# A Nanobody Against an Archaeal Holliday Junction Resolvase

The target was a Holliday junction resolvase from the TACK group of archaea, an enzyme of the kind that cuts four-way DNA junctions. The sequence used may represent a single domain.

Target sequence: MNRQYARGRAYEYKALIKLREEGWLAQRSAASHSPIDIFAGKGAQTVLIQIKSGKARVKEADRQVLREWAQAFNAKAEIWHFQKRKAISVELVFP

The binder was a nanobody, numbered here sequentially along the chain and not by an antibody convention.

Starting nanobody: DVQLVESGGGLVQPGGSLRLSCAASESVFSINHMAWYRQGPGEQRELVAVIFSGGATDYADSVKGRFTISRDNAKNMVYLLMSNLRPEDTAVYYCNRLSPGPWGQGTQVTVSS

A model of the two together, with the target as the first chain:
């Protein structure tokens, strides 16, 4: 349903706004099926972010993919959890 | 080893205000996202306000417009200014990192008529 897709896109834009407020240069990934939703850089630091919305659980296999990408980029990996009416929650996956 | 100590809770009437304080034993705020959580009777601890390490903020809808998180890095303090308090805000309030470490004692806020 297009409403669920539109909500997920809106959360990605909210995350970009927060990252840019924090001084990061940040960009959405354009690739479908990418495990990384947002790439961000600030000085010598890189963070790779997966956006999760609603009560969706993150599988351990998905976390392992994020760790592999973070290692390849010499980066942190985070999952940003968005739920209706709740503050943004951030889970550190790597290191 | 950083300790986080919450204070400023108390008994207040509906519509009232309180300012909670979170003191760190050493500087942690420039590299950590900080947050206030609360736990009501028989409830799970919930995240209510966030201040990111660069100063950006975010809030649960239930407190947006009424609560303000802020910080003073020079004093190693994080604050939660609570206004227009309601009975449902009654809880033990905790501060922690957004990816939380060990919990402190918290500070009790009780809103009753």
């Amino acid at each position: 349903m297009n409403r669920q897709y539109a909500r997920g896109r809106a959360y990605e834009y909210k995350a970009l706004i927060k990252l840019r407020e924090e001084g990061w240069l940040a960009q959405r990934s354009a690739a479908s099926h990418s495990p990384i939703d947002i790439f961000a850089g600030k000085g010598a630091q890189t963070v790779l972010i997966q956006i999760k919305s609603g009560k969706a659980r993150v599988k351990e296999a998905d976390r392992q993919v994020l760790r592999e990408w973070a290692q390849a980029f010499n980066a942190k990996a985070e999952i940003w959890h968005f739920q209706k009416r709740k503050a943004i929650s951030v889970e550190l996956v790597f290191p | 080893d950083v300790q986080l100590v919450e204070s400023g809770g108390g008994l207040v009437q509906p519509g009232g205000s309180l300012r909670l304080s979170c003191a760190a034993s050493e500087s942690v705020f420039s590299i950590n996202h900080m947050a206030w959580y609360r736990q009501g009777p028989g409830e799970q601890r919930e995240l209510v306000a966030v201040i990111f390490s660069g100063g950006a903020t975010d809030y649960a809808d239930s407190v947006k417009g009424r609560f303000t998180i802020s910080r003073d890095n020079a004093k190693n303090m994080v604050y939660l200014l609570m206004s227009n308090l309601r009975p449902e805000d009654t809880a033990v309030y905790y501060c922690n990192r957004l990816s939380p470490g060990p919990w402190g004692q918290g500070t009790q806020v009780t809103v009753s008529s």

The site on the target included a helix bearing Lys18, Glu21 and Glu22, strands bearing Lys76, Glu78, Trp80 and Ser89 through Leu92, and a loop running from Arg85 to Ile88. All structures and binding outcomes described here were computed, and none was measured in an assay. Each variant was made from the best design so far, called the working design, and compared with it.

## CDR2 at the helix and CDR3 at the strand

Changing alanine 56 to threonine in the binder's CDR2 produced much tighter predicted binding than the starting design. Ala56 had rested against target Glu22 and hydrogen-bonded to it through the backbone. Thr56 kept these contacts, added side-chain hydrogen bonds to target Lys18 and Glu22, and reached Glu21. A hydroxyl can both donate and accept hydrogen bonds, which plausibly suited a spot flanked by opposite charges.

The surrounding contacts shifted too. Binder Asp58 gave up its salt bridge and packing with target Lys18 and settled against Ala87, binder Phe52 met Lys18, and binder Ser99 formed a hydrogen bond to the backbone of target Leu92. This variant became the working design.

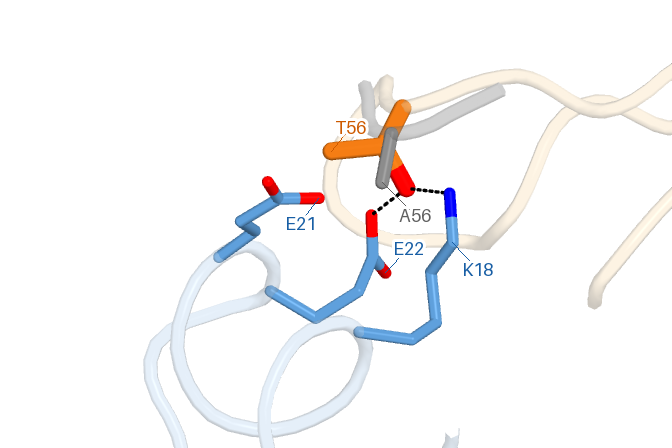
Alanine 56 to threonine beside target Lys18, Glu21 and Glu22, with the old side chain in gray, the new one in orange and the target's residues in blue. Each close-up shows one of several predicted models, with close polar atoms joined by dashes; only those that persist from model to model count as bonds in the text.

The variant carrying leucine 98 to valine, in CDR3, was expected to bind about as well as the working design. Leu98 had lain against target Val90, and Val98 touched both Ser89 and Val90, while binder Asp58 lost contact with target Ala87. Either aliphatic side chain apparently covered this patch of strand adequately. The edit was not adopted.

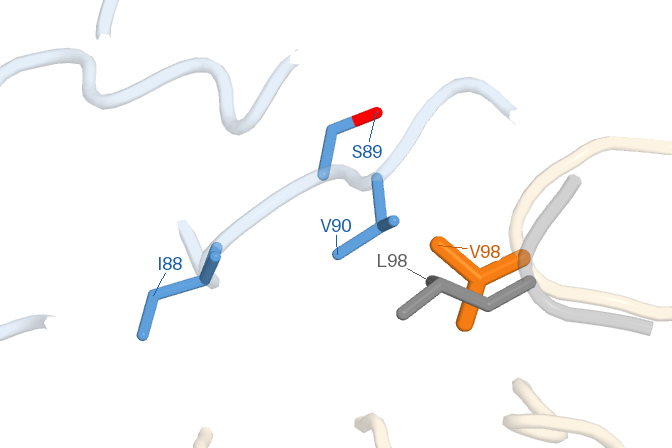
Leucine 98 to valine near target Ile88, Ser89 and Val90.

With serine 53 to threonine and tyrosine 59 to lysine, both in CDR2, the next variant was predicted to be the stronger binder. Thr53 made the same backbone hydrogen bond to target Glu22 as Ser53, and Lys59 only grazed target Lys86 and Ala87, as Tyr59 had. The contacts did not explain the gain, and neither edit could be credited alone. Both entered the working design.

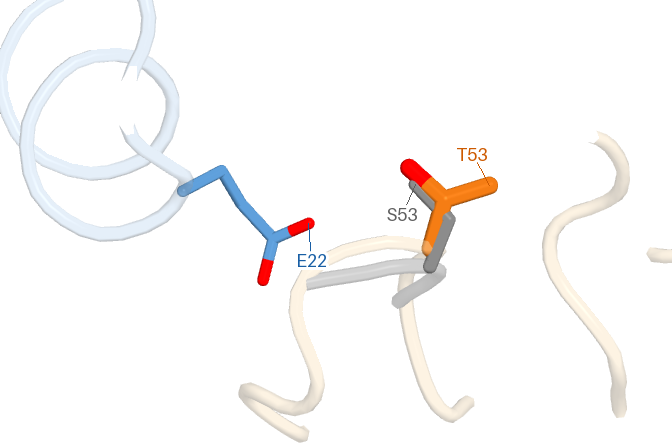
Serine 53 to threonine near target Glu22.

## CDR2 between the helix and the loop

Isoleucine 31 to tyrosine in CDR1 was combined with aspartate 58 to phenylalanine in CDR2, and predicted affinity fell sharply. Ile31 had only brushed target Lys76. Asp58 had lain against target Ala87 and Ile88 and hydrogen-bonded to the Ile88 backbone, a bond that a phenyl ring cannot make. The variant could not be placed reliably on the target, so its new contacts were unknown. It was discarded.

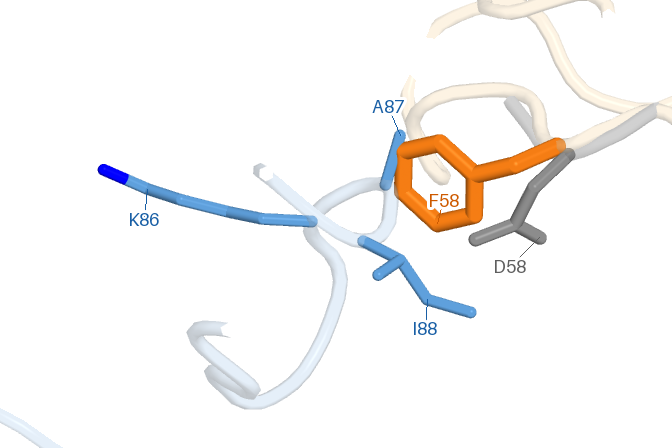
Aspartate 58 to phenylalanine, laid onto the earlier design's pose, near target Lys86, Ala87 and Ile88.

For phenylalanine 52 to tyrosine with aspartate 58 to glutamate, both in CDR2, the computed verdict was much weaker binding. Phe52 had nestled among target Lys18, Glu22 and Ile88, next to the backbone held by Asp58. The edits added only a hydroxyl and a methylene, yet no dependable binding arrangement emerged. At least one position may have required an exact fit, since keeping the ring and the charge was not enough. Neither edit was kept.

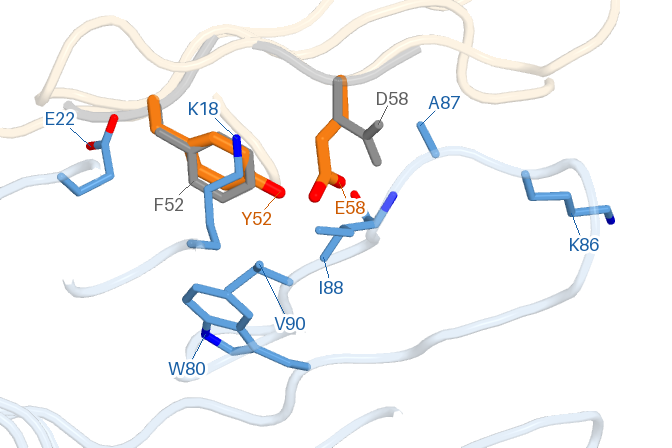
Phenylalanine 52 to tyrosine and aspartate 58 to glutamate, laid onto the earlier design's pose, near target Lys18, Glu22, Trp80 and Ile88.

Changing threonine 56 to valine in CDR2 produced far looser predicted binding, with no well-defined complex. Valine has nearly the shape of threonine but carries a methyl in place of the hydroxyl, so it could not supply the side-chain hydrogen bonds to target Lys18 and Glu22. This single edit suggested that the polar group mattered, beyond simply filling space. Thr56 stayed.

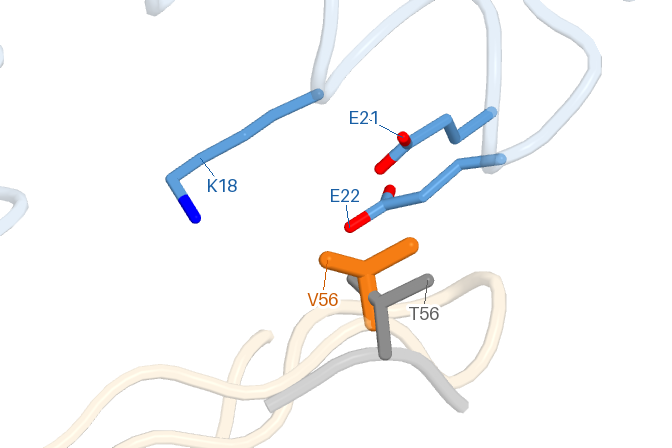
Threonine 56 to valine beside target Lys18, Glu21 and Glu22.

The variant with glycine 54 to proline and glycine 55 to isoleucine, at the tip of CDR2, was expected to bind far less avidly. Both glycines had hydrogen-bonded to target Glu22 through their backbones. Proline has no amide hydrogen to donate, and isoleucine restricts the backbone angles of a turn, so either could have disrupted this arrangement. The variant's position on the target was uncertain, and the glycines were retained.

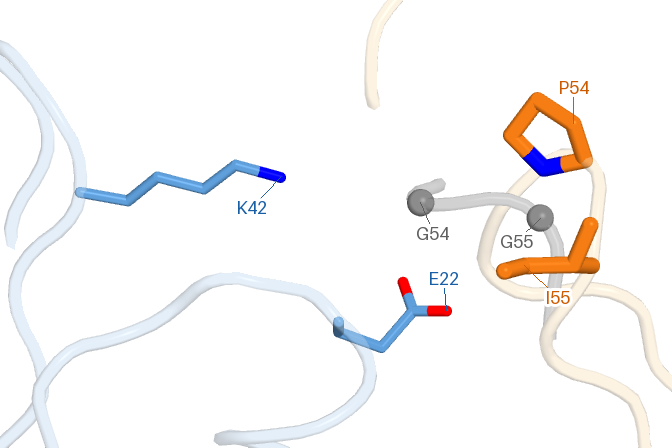
Glycine 54 to proline and glycine 55 to isoleucine, laid onto the earlier design's pose, near target Glu22 and Lys42.

## The strand contacts and the helix contacts

Serine 99 to arginine, in CDR3, gave what was predicted to be a much weaker binder. Ser99 had fitted against target Glu91 and Leu92 and hydrogen-bonded to the Leu92 backbone. Arg99 still touched Leu92 and bonded to its backbone, but lost Glu91 and formed no salt bridge despite their opposite charges. The long side chain may have been hard to accommodate so close to the strand, although the contacts alone hardly explained so large a drop. Ser99 remained.

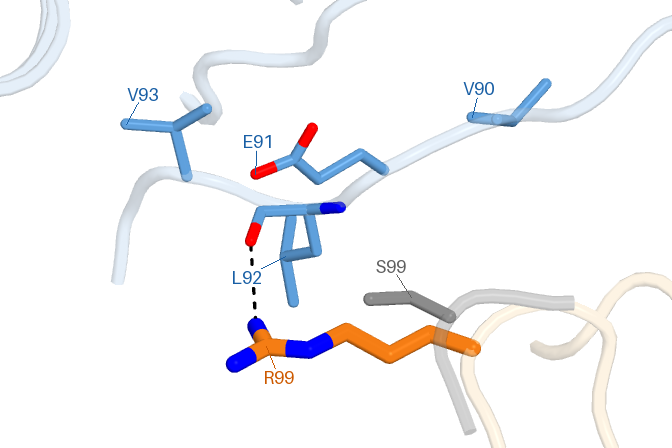
Serine 99 to arginine near target Val90, Glu91, Leu92 and Val93.

When phenylalanine 52 to arginine accompanied threonine 56 to aspartate in CDR2, modelled affinity worsened greatly, and no reliable complex was found. The first edit put a charge where a ring had lain against target Ile88 and the stems of Lys18 and Glu22. The second replaced a hydroxyl with a carboxylate, which target Glu21 and Glu22 might repel. Either could have been responsible, and both were dropped.

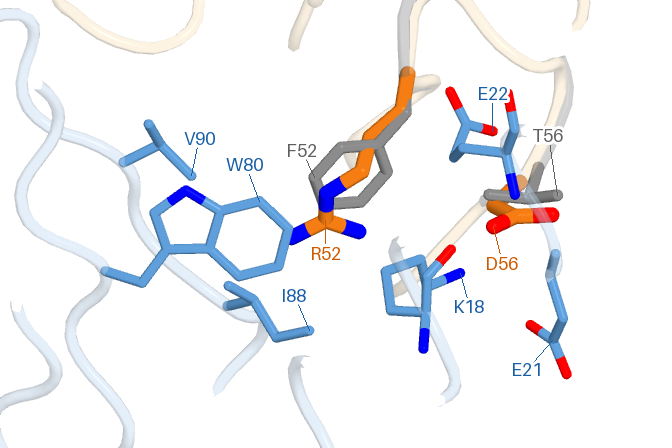
Phenylalanine 52 to arginine and threonine 56 to aspartate, laid onto the earlier design's pose, near target Lys18, Glu21, Glu22 and Ile88.

For glycine 54 to serine in CDR2 with leucine 98 to glycine in CDR3, the predicted verdict was a large loss of binding. Gly54 had offered its backbone to target Glu22, and Leu98 had by then been touching both Ser89 and Val90. The variant had no trustworthy placement, but it may have strained the CDR2 turn, left the strand uncovered, or both. It was set aside.

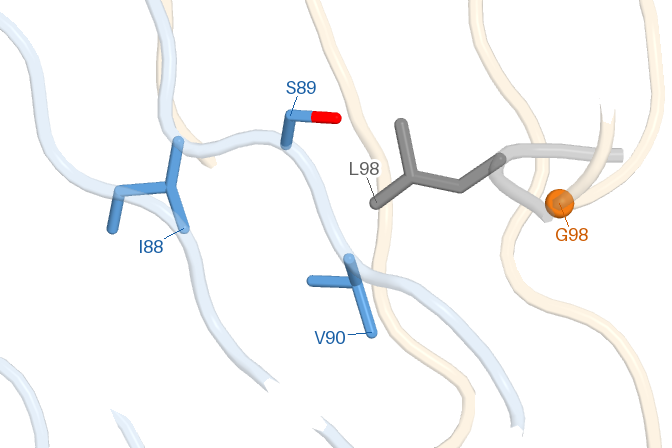
Leucine 98 to glycine near target Ile88, Ser89 and Val90.

## CDR1 and CDR3 along the strands

Changing valine 28 to isoleucine in CDR1 together with leucine 98 to valine in CDR3 produced tighter predicted binding. Residue 28 made no steady target contact in either form, and Val98 kept Val90 while releasing Ser89. The new bonds appeared elsewhere in CDR1: the backbone of binder Ile31 hydrogen-bonded to target Lys76, and binder His33 to target Glu78.

Val98 alone had been neutral in an earlier background, so Ile28 or the combination may have repositioned the loop, but no variant tested Ile28 by itself. Both edits joined the working design.

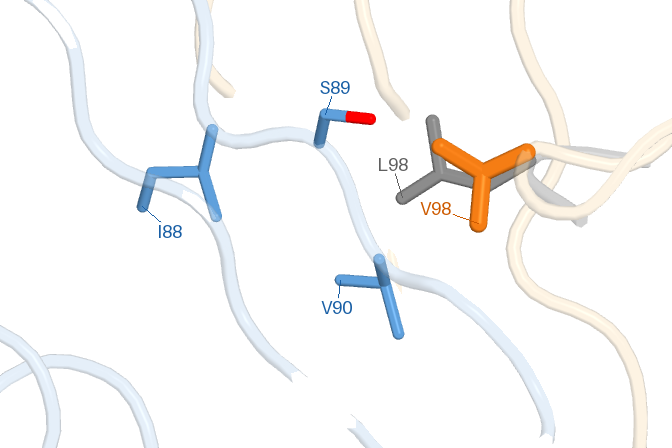
Leucine 98 to valine near target Ile88, Ser89 and Val90.

The variant with threonine 56 to alanine in CDR2 and valine 98 to methionine in CDR3 was expected to bind much less avidly. Ala56 kept its packing and backbone bond with target Glu22, but lost Glu21 and the side-chain bonds to Lys18 and Glu22. Met98 touched target Ser89 as well as Val90. Binder Asp58 shifted from target Ala87 back to Lys18, and binder Ser99 lost Glu91 and its bond to Leu92.

This largely reversed the changes seen when Thr56 was introduced, which pointed toward the missing hydroxyl, though methionine may have contributed. Neither edit was adopted.

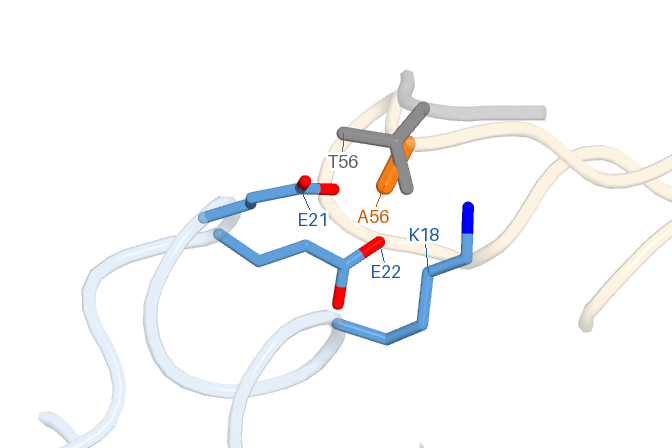
Threonine 56 to alanine beside target Lys18, Glu21 and Glu22.

With glycine 55 to alanine in CDR2 and serine 99 to alanine in CDR3, the next variant was predicted to be the weaker binder. Ala55 preserved the backbone bond to target Glu22. Ala99 still touched target Leu92, but lost Glu91 and the hydrogen bond to the Leu92 backbone. The visible losses were thus at position 99, although a hidden cost in the CDR2 turn could not be excluded. The working design was unchanged.

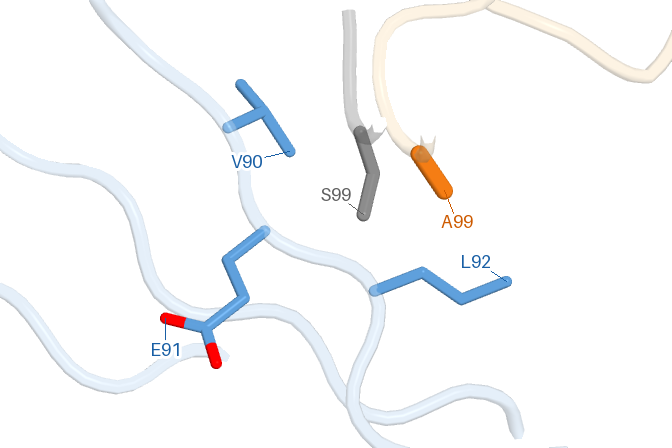
Serine 99 to alanine near target Val90, Glu91 and Leu92.

## Side chains in and around CDR2

Histidine 33 to aspartate in CDR1 was paired with threonine 56 to tryptophan in CDR2, and computed affinity declined steeply. His33 had hydrogen-bonded to target Glu78 and leaned on Val90, so an aspartate there would probably have faced a like charge. Tryptophan was probably too bulky to reproduce the close fit of Thr56 against the helix. No credible complex was available to check either explanation, and the variant was dropped.

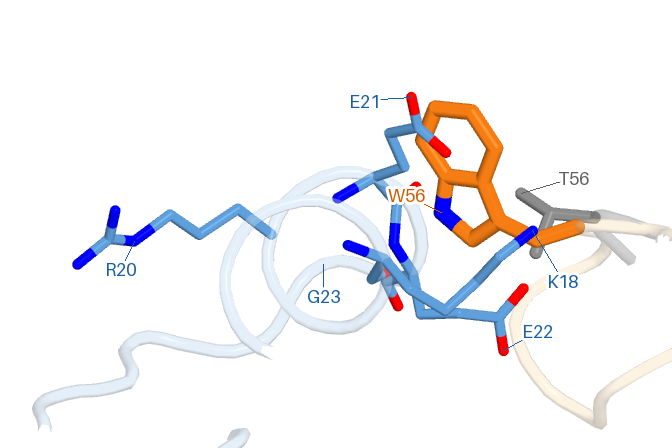
Threonine 56 to tryptophan, laid onto the earlier design's pose, near target Lys18, Glu21 and Glu22.

For phenylalanine 52 to histidine with threonine 56 to asparagine, both in CDR2, the modelled verdict was far poorer binding, without a settled placement. Phe52 had been contacting target Trp80 as well as Lys18, Glu22 and Ile88, and a smaller, more polar ring might have covered them poorly. Asparagine can form hydrogen bonds, but its reach and geometry differ from those of threonine. The two effects could not be separated, and neither edit was kept.

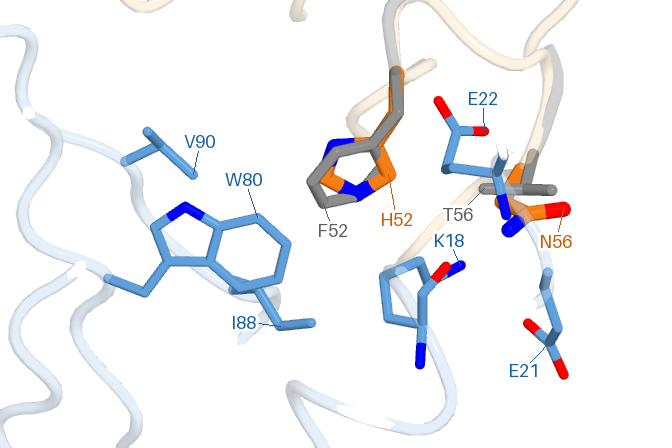
Phenylalanine 52 to histidine and threonine 56 to asparagine, laid onto the earlier design's pose, near target Lys18, Glu22, Trp80 and Ile88.

Changing aspartate 58 to methionine in CDR2 and serine 99 to lysine in CDR3 produced much looser predicted binding. The original short, polar side chains had hydrogen-bonded to the target backbone, Asp58 at Ile88 and Ser99 at Leu92. Both replacements were long and flexible, and probably ill suited to such close approaches, but the complex was too uncertain to show their contacts. The variant was not carried forward.

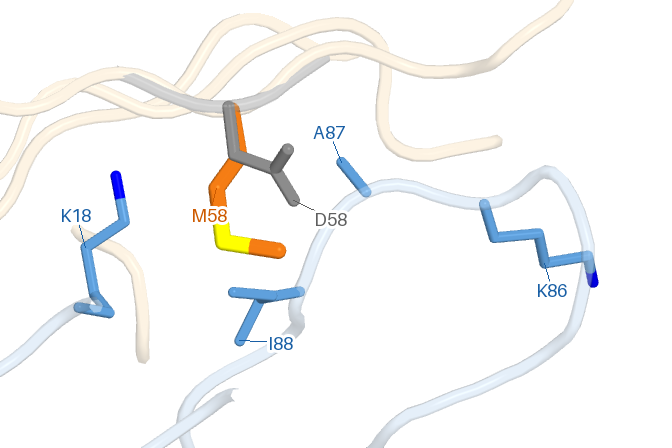
Aspartate 58 to methionine, laid onto the earlier design's pose, near target Lys18, Lys86, Ala87 and Ile88.

The variant with phenylalanine 52 to glutamine and glycine 54 to tyrosine, both in CDR2, was expected to bind far less avidly and had no convincing orientation on the target. It removed the ring that had met target Trp80 and Ile88 and added one to the turn that held Glu22. Lost nonpolar contact and a distorted turn were both plausible causes. The edits were discarded.

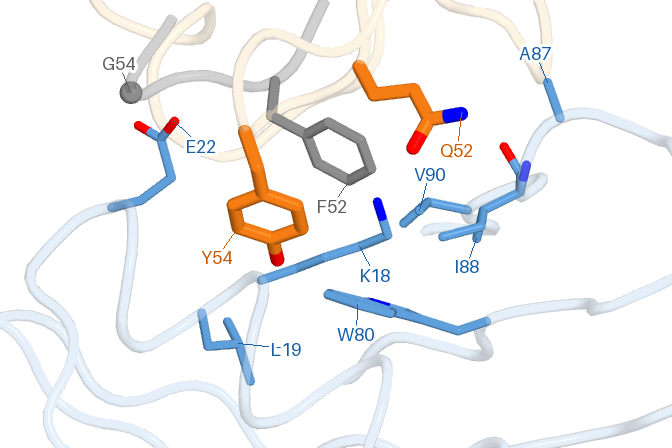
Phenylalanine 52 to glutamine and glycine 54 to tyrosine near target Lys18, Glu22, Trp80 and Ile88.

Glycine 54 to leucine, alone in CDR2, gave what was predicted to be a far weaker binder, with no reliable placement. Gly54 had contributed only a backbone hydrogen bond to target Glu22, yet replacing it was enough to unsettle the modelled complex. Together with the proline, serine and tyrosine variants, this suggested that the turn needed glycine's backbone freedom or had no room for a side chain. Gly54 stayed.

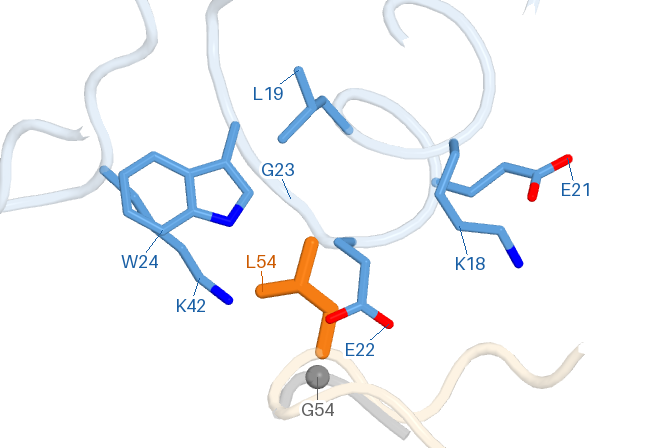
Glycine 54 to leucine, laid onto the earlier design's pose, near target Glu21, Glu22, Gly23 and Lys42.

## The assembled interface

The best design overall carried five edits: valine 28 to isoleucine, serine 53 to threonine, alanine 56 to threonine, tyrosine 59 to lysine and leucine 98 to valine. It was predicted to bind far better than the starting nanobody, through a confidently modelled interface.

Final nanobody: DVQLVESGGGLVQPGGSLRLSCAASESIFSINHMAWYRQGPGEQRELVAVIFTGGTTDKADSVKGRFTISRDNAKNMVYLLMSNLRPEDTAVYYCNRVSPGPWGQGTQVTVSS

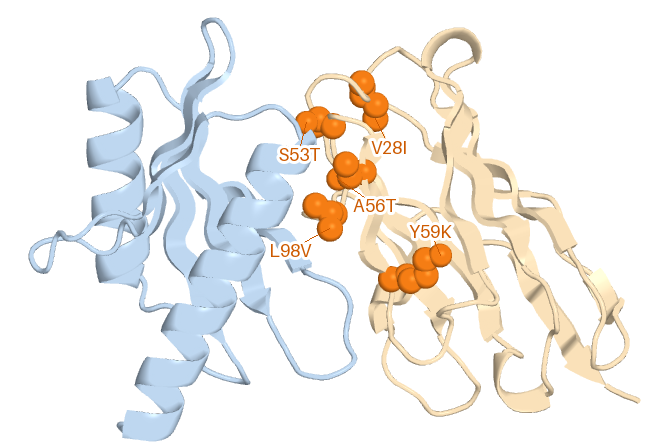
The whole final complex, with the target in pale blue, the binder in pale orange and the side chains that differ from the start as orange spheres.

At the target's helix, the predictions favored a compact CDR2 turn presenting the backbone of binder residues 53 through 56 to Glu22, and that of Thr57 to Lys18. The clearest preferences were glycine at binder position 54 and threonine at 56, whose hydroxyl bonded to target Lys18 and Glu22. They also favored keeping Gly55 and Phe52, the latter against target Trp80 and Ile88, although these positions were changed only in paired edits.

Along the target's loop and strands, the predictions favored short polar side chains that reached the backbone: binder Asp58 at target Ile88, and binder Ser99 at target Leu92. Valine or leucine at binder position 98 covered target Val90, while binder His33 and the Ile31 backbone engaged target Glu78 and Lys76. Framework Leu47, against target Ala87 and Ser89, and Asp61, against target Arg85, completed the interface but were never varied.

The predictions argued against adding a side chain at binder position 54, removing the hydroxyl at 56, or placing a long basic residue at 99. With less certainty, they also disfavored polar replacements for Phe52, larger residues at 58 and an acid at 33.